Designing a nanobody against a bacterial putative pterin-4-alpha-carbinolamine dehydratase

A tryptophan, flanked by a glutamate and an arginine, marks the strand where a nanobody meets this target, a bacterial putative pterin-4-alpha-carbinolamine dehydratase. All structures and binding effects here are computed, not measured.

Target sequence: MSKQAVLLDEAARQSLYSSCPAWTIASDGLVREWRFHSFVEAFGFMTQVALLAERANHHPEWSNVYNRVTIRLTTHDLGGLSSRDAELAQAIDSLSPTT

Starting nanobody: QVQLVESGGGLVQAGGSLRLSCAASGFTVRYYVVGWYRQAPGKQRELVAAIYADGTTKYGDSVKGRFTISRGNAKNTVYLQMNSLSVEDTAVYYCARRVKVTDSSGRLTPEYYWGQGTQVTVSS

Predicted complex (target, then binder):
Amino acid sequence: MSKQAVLLDEAARQSLYSSCPAWTIASDGLVREWRFHSFVEAFGFMTQVALLAERANHHPEWSNVYNRVTIRLTTHDLGGLSSRDAELAQAIDSLSPTT
Amino acid sequence: QVQLVESGGGLVQAGGSLRLSCAASGFTVRYYVVGWYRQAPGKQRELVAAIYADGTTKYGDSVKGRFTISRGNAKNTVYLQMNSLSVEDTAVYYCARRVKVTDSSGRLTPEYYWGQGTQVTVSS
């Protein structure tokens, strides 16, 4: 059962700069890139993200080239950036904490 | 493959205008920080203007009020309108994409992809 998504208002969007500092925040989406040591590390990370996405019933647009992974989050049926994007971004960040 | 191709440079008289274009391929410009930088002979490369994913802009102090950065999302191109040019604006102008990349140790490192540059020469 998926949670009801809502478009982020301006205050929520502004808070993303502090809560999701590793993501690039566009009007309609969030984008983040990773570089791992190997393809196996990158693919393992992607597998973990896939499990999070399936649990959330919210799936990224993403690509992988060798050891690089790019993830874009957007809520297509709302035409923009929603609470689902922000929540999934934070879940993904827990897999790959920054130092 | 990420590519940035600058065009629109050339020779112009002081007080004149030029419009530079940076055609991007391999990425969508509106999701990244894209900027114009310049380097005059014997000087360090300096920021001229940047446009952020959210549409906000930043300018170097010496060009504020004279230069305007903009983005044509349909053409995947970033522009620099340069007005009221002076001899001090003579430089090679570079377009660059900047992105923060997380490495496997969790460190965020800026990575730049640079274009080849276009020469702007302002004659007095």

Numbering runs sequentially along each chain, without an antibody scheme. The nanobody's CDR3 loop pairs with the target backbone on either side of that tryptophan, Trp34, while CDR1 and CDR2 lie around target Ala26. Each candidate is built on and compared with the baseline, the best design so far.

What does Gly106Phe/Glu111Gln do to the starting nanobody? In CDR3, Gly106 shares a backbone hydrogen bond with target Thr99, and Glu111 forms salt bridges with target Arg35 and Arg68.

Prediction: The pair is predicted to weaken binding greatly and is dropped. No reliable complex emerges. Glutamine lacks the charge that suits the arginines, and phenylalanine may not fit a glycine's place, so either could be responsible.

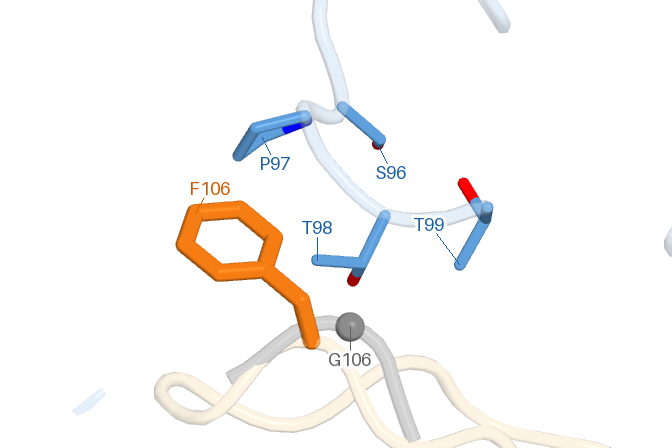
Gly106Phe near target Ser96, Pro97, Thr98 and Thr99, with the old side chain gray, the new one orange and target residues blue. Each close-up shows one of several predicted models, with close polar atoms joined by dashes; the text follows the consensus of the predictions, so the two can differ.

How does Asp54Glu/Leu108Lys fare? Asp54 in CDR2 hydrogen-bonds to target Tyr17, and Leu108 in CDR3 rests against target Ala22 and Thr98.

Prediction: Much weaker binding is expected, so the baseline stands. The nanobody's placement becomes uncertain. The longer acid may misalign the hydrogen bond, or lysine may bring charge to a spot that suits a nonpolar group.

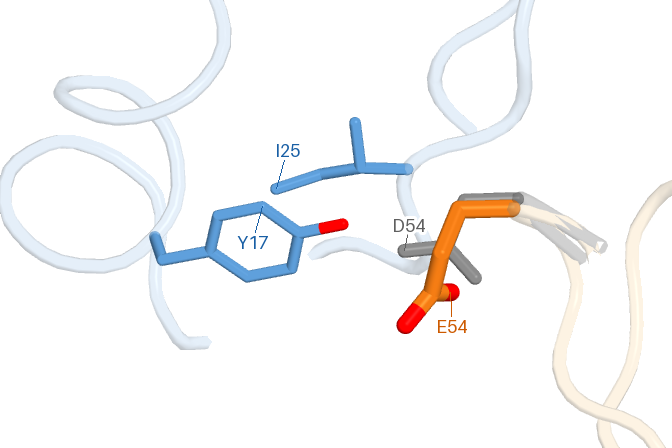
Asp54Glu beside target Tyr17 and Ile25.

What if Asp54Ala alone removes the side chain that bonds to the target's helical Tyr17?

Prediction: This is predicted to weaken binding and is not kept. Ala54 makes a backbone hydrogen bond with target Ile25, and binder Thr102 gains packing against target Arg32. These apparently do not make up for the lost bond to the tyrosine.

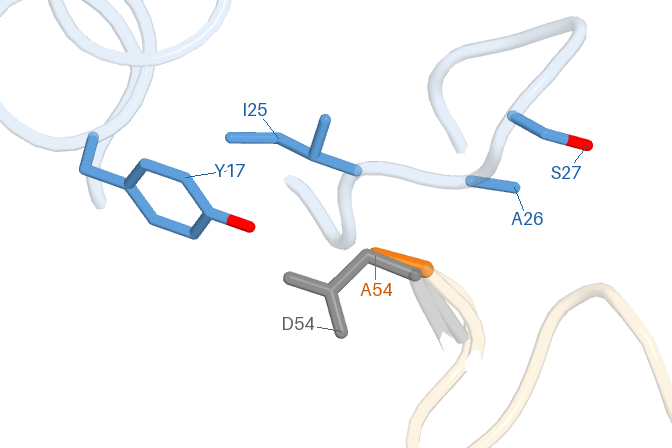
Asp54Ala with target Tyr17, Ile25, Ala26 and Ser27.

What follows from Tyr31Ala? This CDR1 tyrosine lies against target Ala26, Asp28, Val31 and Arg72, and hydrogen-bonds to that arginine.

Prediction: Computed binding weakens sharply, and the tyrosine stays. There is no dependable bound structure to inspect, but a methyl group probably cannot replace the ring's broad surface and polar tip.

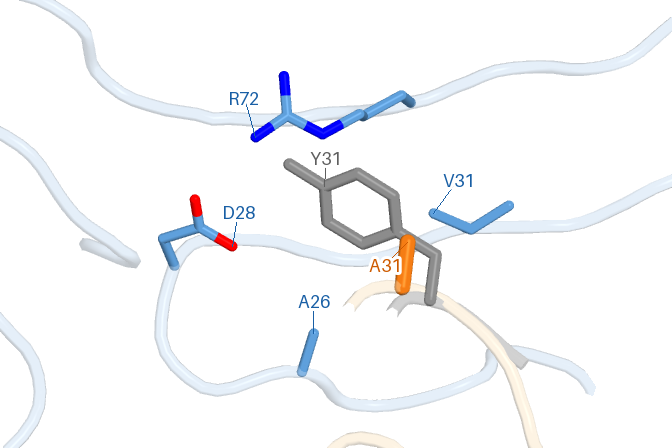
Tyr31Ala among target Ala26, Asp28, Val31 and Arg72.

What about Val99Thr/Ser104Ala in CDR3? Val99 packs against target Glu33. Ser104 pairs its backbone with target Arg35, and both touches and hydrogen-bonds to target His37.

Prediction: The pair is predicted to strengthen binding greatly and becomes the baseline. Binder Thr99 only grazes target Glu33. Ala104 keeps the backbone bond and loses the side-chain one, now packing against target Phe36 as well as His37. A small nonpolar group may suit this loop, although neither mutation is tested alone.

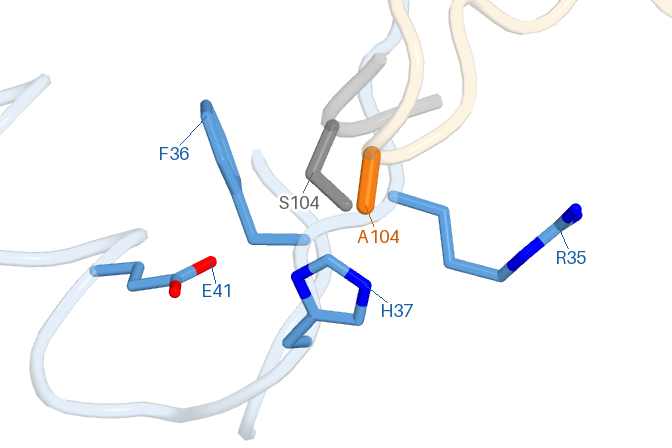
Ser104Ala with target Arg35, Phe36, His37 and Glu41.

How does CDR3 respond to Lys100Tyr/Leu108Tyr? Lys100 hydrogen-bonds to the backbone of target Pro21, and Leu108 sits against target Ala22.

Prediction: Binding is expected to weaken greatly, and both mutations are discarded. The complex cannot be modelled with confidence. One or both rings may crowd this target loop.

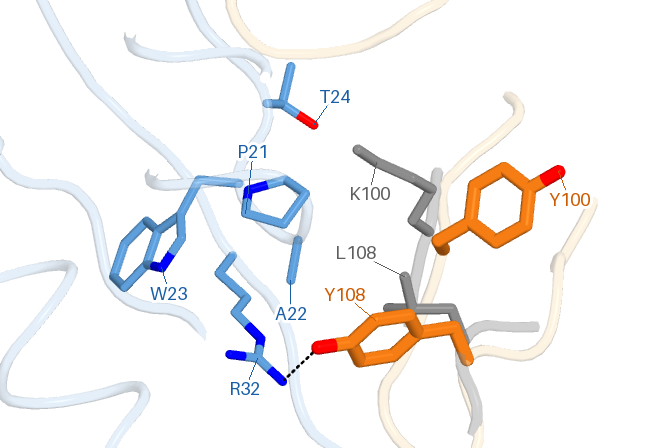
Lys100Tyr/Leu108Tyr near target Pro21, Ala22, Trp23, Thr24 and Arg32.

Where does Tyr31Phe/Leu108Asp lead? In this baseline, Tyr31 contacts target Ala26, Asp28, Gly29, Val31 and Arg72, with hydrogen bonds to Asp28 and Arg72. Leu108 still meets target Ala22.

Prediction: The candidate is predicted to weaken binding and is set aside. Phe31 keeps most of the packing but has no hydroxyl for hydrogen bonding. Asp108 only brushes target Ala22 and Arg32, and binder Gly106 loses its bond to target Thr99. The missing hydroxyl, the lost leucine packing or both could account for the result.

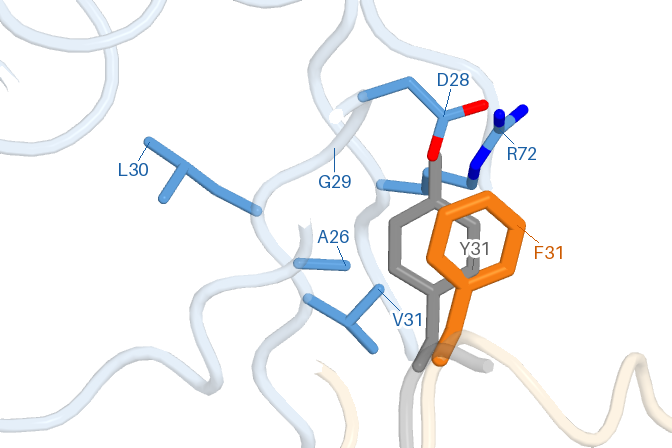
Tyr31Phe with target Ala26, Asp28, Gly29, Val31 and Arg72.

What happens with Val101Tyr? This CDR3 valine lies along the target strand at Glu33, Trp34 and Arg35.

Prediction: Modelled binding weakens, so valine remains. Tyr101 touches target Glu33 and Arg35 but not Trp34. Binder Glu111 also loses its salt bridge to target Arg68, and binder Tyr31 its contact with target Gly29. The ring seems too bulky to sit here without disturbing other contacts.

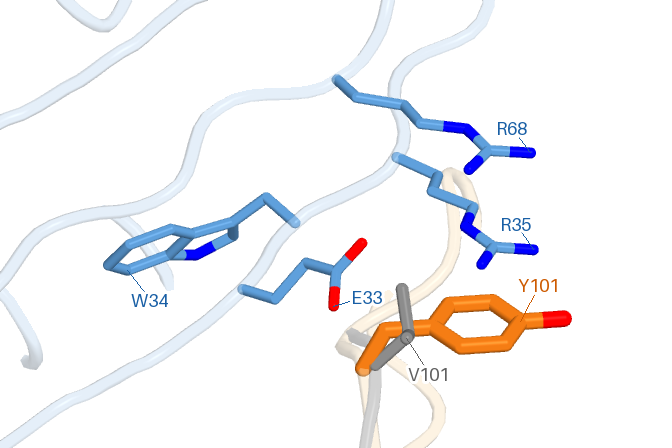
Val101Tyr beside target Glu33, Trp34, Arg35 and Arg68.

What is the effect of Thr57Leu, at a CDR2 position with no consistent target contact?

Prediction: Computed binding is essentially unchanged, and the baseline keeps threonine. Leucine finds no lasting contact either, probably because it lies too far from the target.

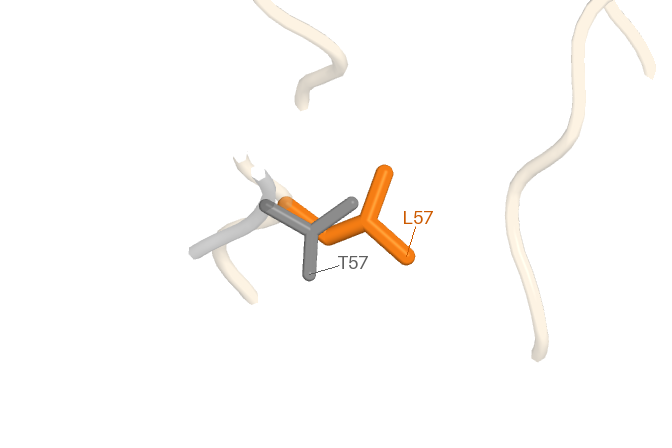
Thr57Leu, with no target residue near enough to draw.

And Val33Asp, at a CDR1 position that likewise has no consistent target contact?

Prediction: This mutation is predicted to strengthen binding and is carried forward. Asp33 makes only glancing contact with target Thr24. Elsewhere, binder Tyr32 gains packing against target Val31, and binder Asp54 gains a backbone bond with target Ile25. Binder Val101 loses contact with target Arg35, and binder Gly106 its bond to target Thr99. The benefit may come from the loops settling differently, since the aspartate's own contact explains little.

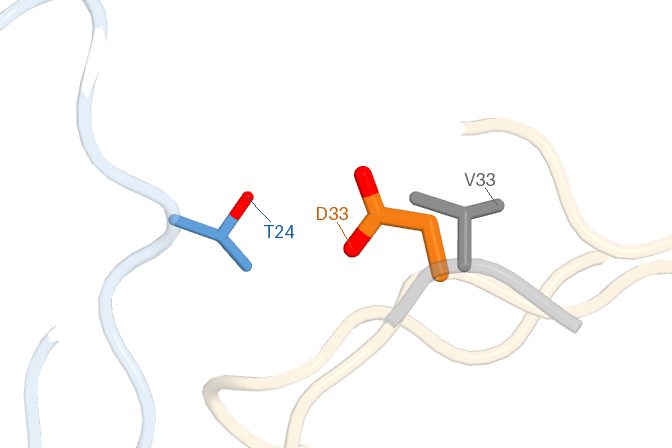
Val33Asp near target Thr24.

How does Lys100Met/Val101Tyr compare with this baseline? Lys100 now hydrogen-bonds to the backbone of target Pro21 and Trp23, while Val101 rests on target Glu33 and Trp34.

Prediction: A large weakening of binding is predicted, and neither mutation is kept. Met100 loses those bonds and scarcely reaches target Glu33, while Tyr101 trades target Trp34 for Arg35. Binder Tyr31 and Tyr32 lose packing against target Gly29 and Val31 respectively, and the bridge from binder Glu111 to target Arg68 breaks again. Methionine may add to the tyrosine's cost, though the changed baseline blurs that comparison.

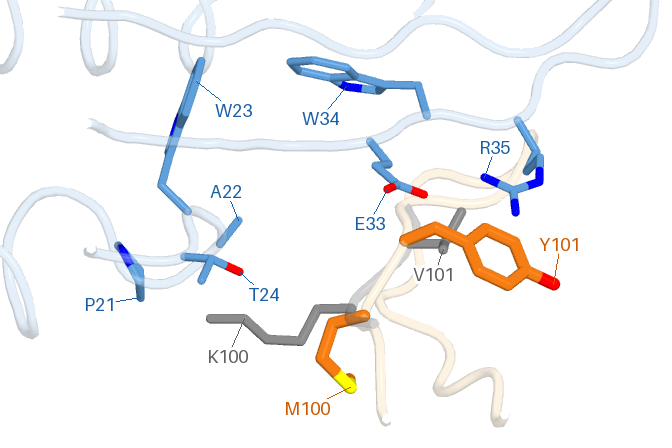
Lys100Met/Val101Tyr with target Pro21 through Thr24 and Glu33 through Arg35.

What does Val101His do, placing a smaller, more polar ring than tyrosine's where valine meets target Glu33 and Trp34?

Prediction: It is predicted to weaken binding greatly, leaving the baseline in place. Like tyrosine, histidine contacts target Glu33 and Arg35 and misses Trp34. Again binder Glu111 parts from target Arg68, and binder Tyr31 from target Gly29. Binder Lys100 loses its bond to target Trp23 while gaining contact with Ala22. The recurring pattern suggests that rings fit here less well than compact valine.

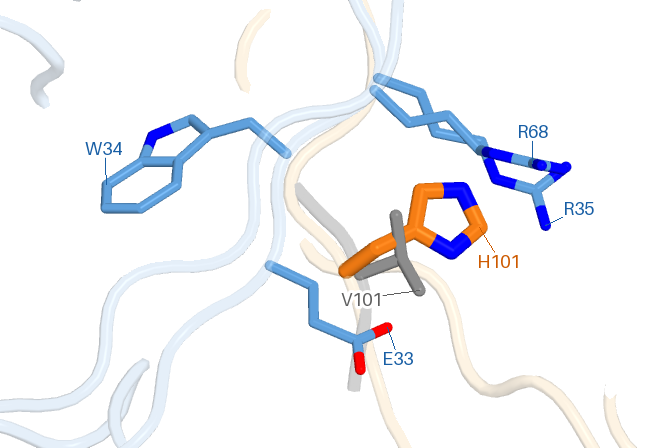
Val101His beside target Glu33, Trp34, Arg35 and Arg68.

What comes of Asp54Phe? The aspartate currently hydrogen-bonds to target Tyr17 and pairs its backbone with target Ile25.

Prediction: Binding is expected to weaken, so aspartate stays. Phe54 retains the backbone bond and packs against target Glu10 and Arg13, but the bond to Tyr17 is gone. As with alanine, new contacts appear not to repay that loss.

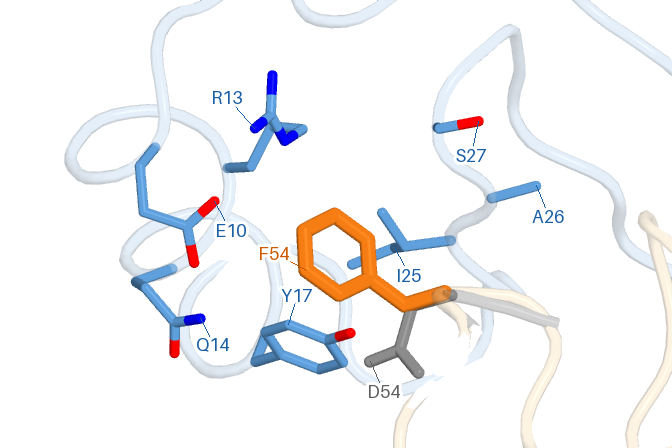
Asp54Phe with target Glu10, Arg13, Tyr17 and Ile25.

Which way does Arg30Ser/Lys100Pro go? Arg30 in CDR1 forms a salt bridge with target Asp28 and sits near the like-charged target Arg72. Lys100 bonds to the backbone of target Pro21 and Trp23.

Prediction: The pair is predicted to strengthen binding and joins the baseline. Ser30 lightly touches target Ala26, and Pro100 skims target Ala22, Thr24 and Glu33. Binder Tyr31 loses its contacts with target Ala26 and Asp28. Contacts alone do not explain the gain. Serine may relieve repulsion from target Arg72, or proline may stiffen CDR3 in a useful shape, but their effects cannot be separated.

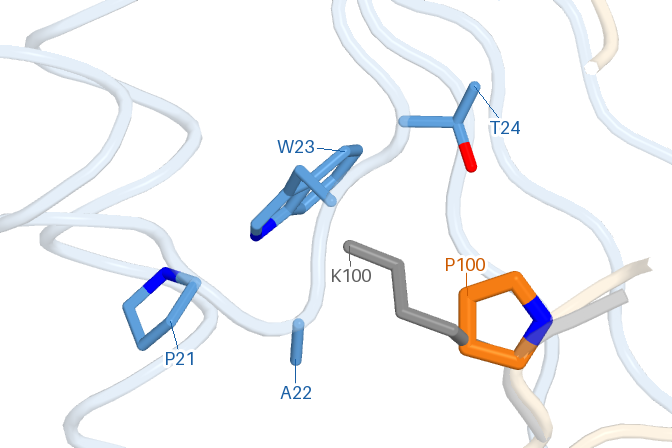
Lys100Pro near target Pro21, Ala22, Trp23 and Thr24.

What results from Tyr31Leu/Ala53Gln? Tyr31 now packs against and hydrogen-bonds to target Arg72, and Ala53 in CDR2 touches target Ala26.

Prediction: Computed binding weakens greatly, and the baseline holds. No trustworthy bound arrangement is found. Leucine cannot supply the tyrosine's hydrogen bond, and glutamine may be too large for the alanine's space, so either might contribute.

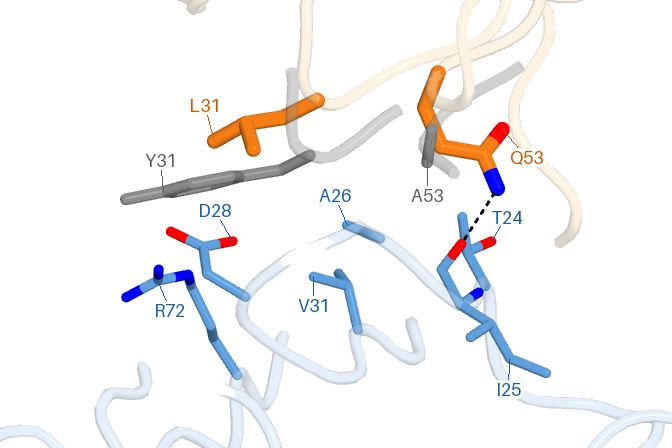
Tyr31Leu/Ala53Gln with target Thr24, Ile25, Ala26, Asp28, Val31 and Arg72.

How does Thr99Arg/Asp103Gln turn out? In the binder's CDR3, Thr99 now packs against target Glu33, while Asp103 makes only faint contact with target Arg35.

Prediction: The pair is predicted to weaken binding greatly and is not adopted. The bound geometry is uncertain. Although arginine complements glutamate in charge, it may not fit here, and both mutations make the loop more positive beside an arginine-rich surface.

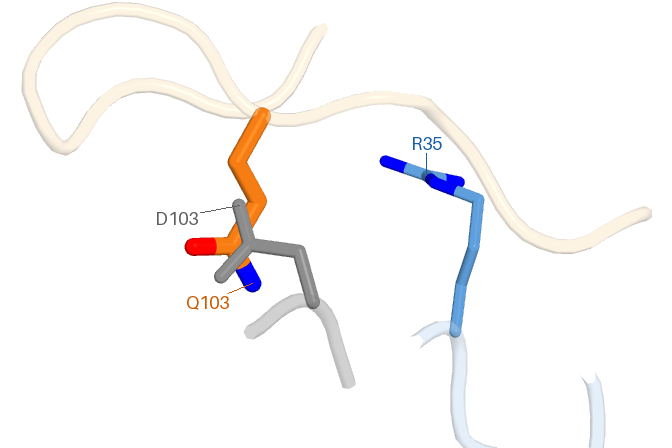
Asp103Gln near target Arg35, with the variant laid onto the earlier design's pose.

The best design overall carries Arg30Ser/Val33Asp/Val99Thr/Lys100Pro/Ser104Ala and is predicted to bind much more strongly than the start.

Its sequence: QVQLVESGGGLVQAGGSLRLSCAASGFTVSYYDVGWYRQAPGKQRELVAAIYADGTTKYGDSVKGRFTISRGNAKNTVYLQMNSLSVEDTAVYYCARRTPVTDASGRLTPEYYWGQGTQVTVSS

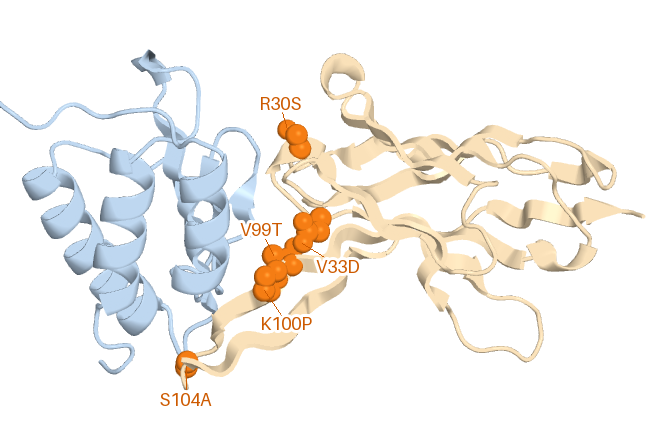
The whole final complex, with the target pale blue, the binder pale orange and side chains that differ from the start as orange spheres.

The predictions favor a binder whose CDR3 pairs with the target strand around Trp34. In the confidently modelled final complex, binder Thr102 bonds to the backbone of target Glu33 and Arg35, hydrogen-bonds to Arg32 and packs against Trp34. Around it, the favored binder residues are a compact Val101 against target Glu33 and Trp34, a small Ala104 against target Phe36 and His37, and a nonpolar Leu108 against target Ala22. Opposite charges meet where binder Glu111 bridges target Arg35 and Arg68, and where binder Arg97 bridges target Glu33, which binder Thr99 also touches.

In the other loops, the predictions favor Tyr31, with its ring and hydroxyl at target Arg72, and a short hydrogen-bond acceptor, Asp54, at target Tyr17. Binder Tyr32 and the small Ala53 cover target Val31 and Ala26. Binder Asp33 is favored on its own, whereas Ser30 with Pro100, and Thr99 with Ala104, are supported only as pairs.

The predictions argue against rings at binder position 101 and against giving up Tyr31 or Asp54. Less certainly, because the evidence comes from paired mutations, they also discourage charged or aromatic residues at binder position 108, bulk at 53, 99 or 106, and loss of the acids at 103 and 111.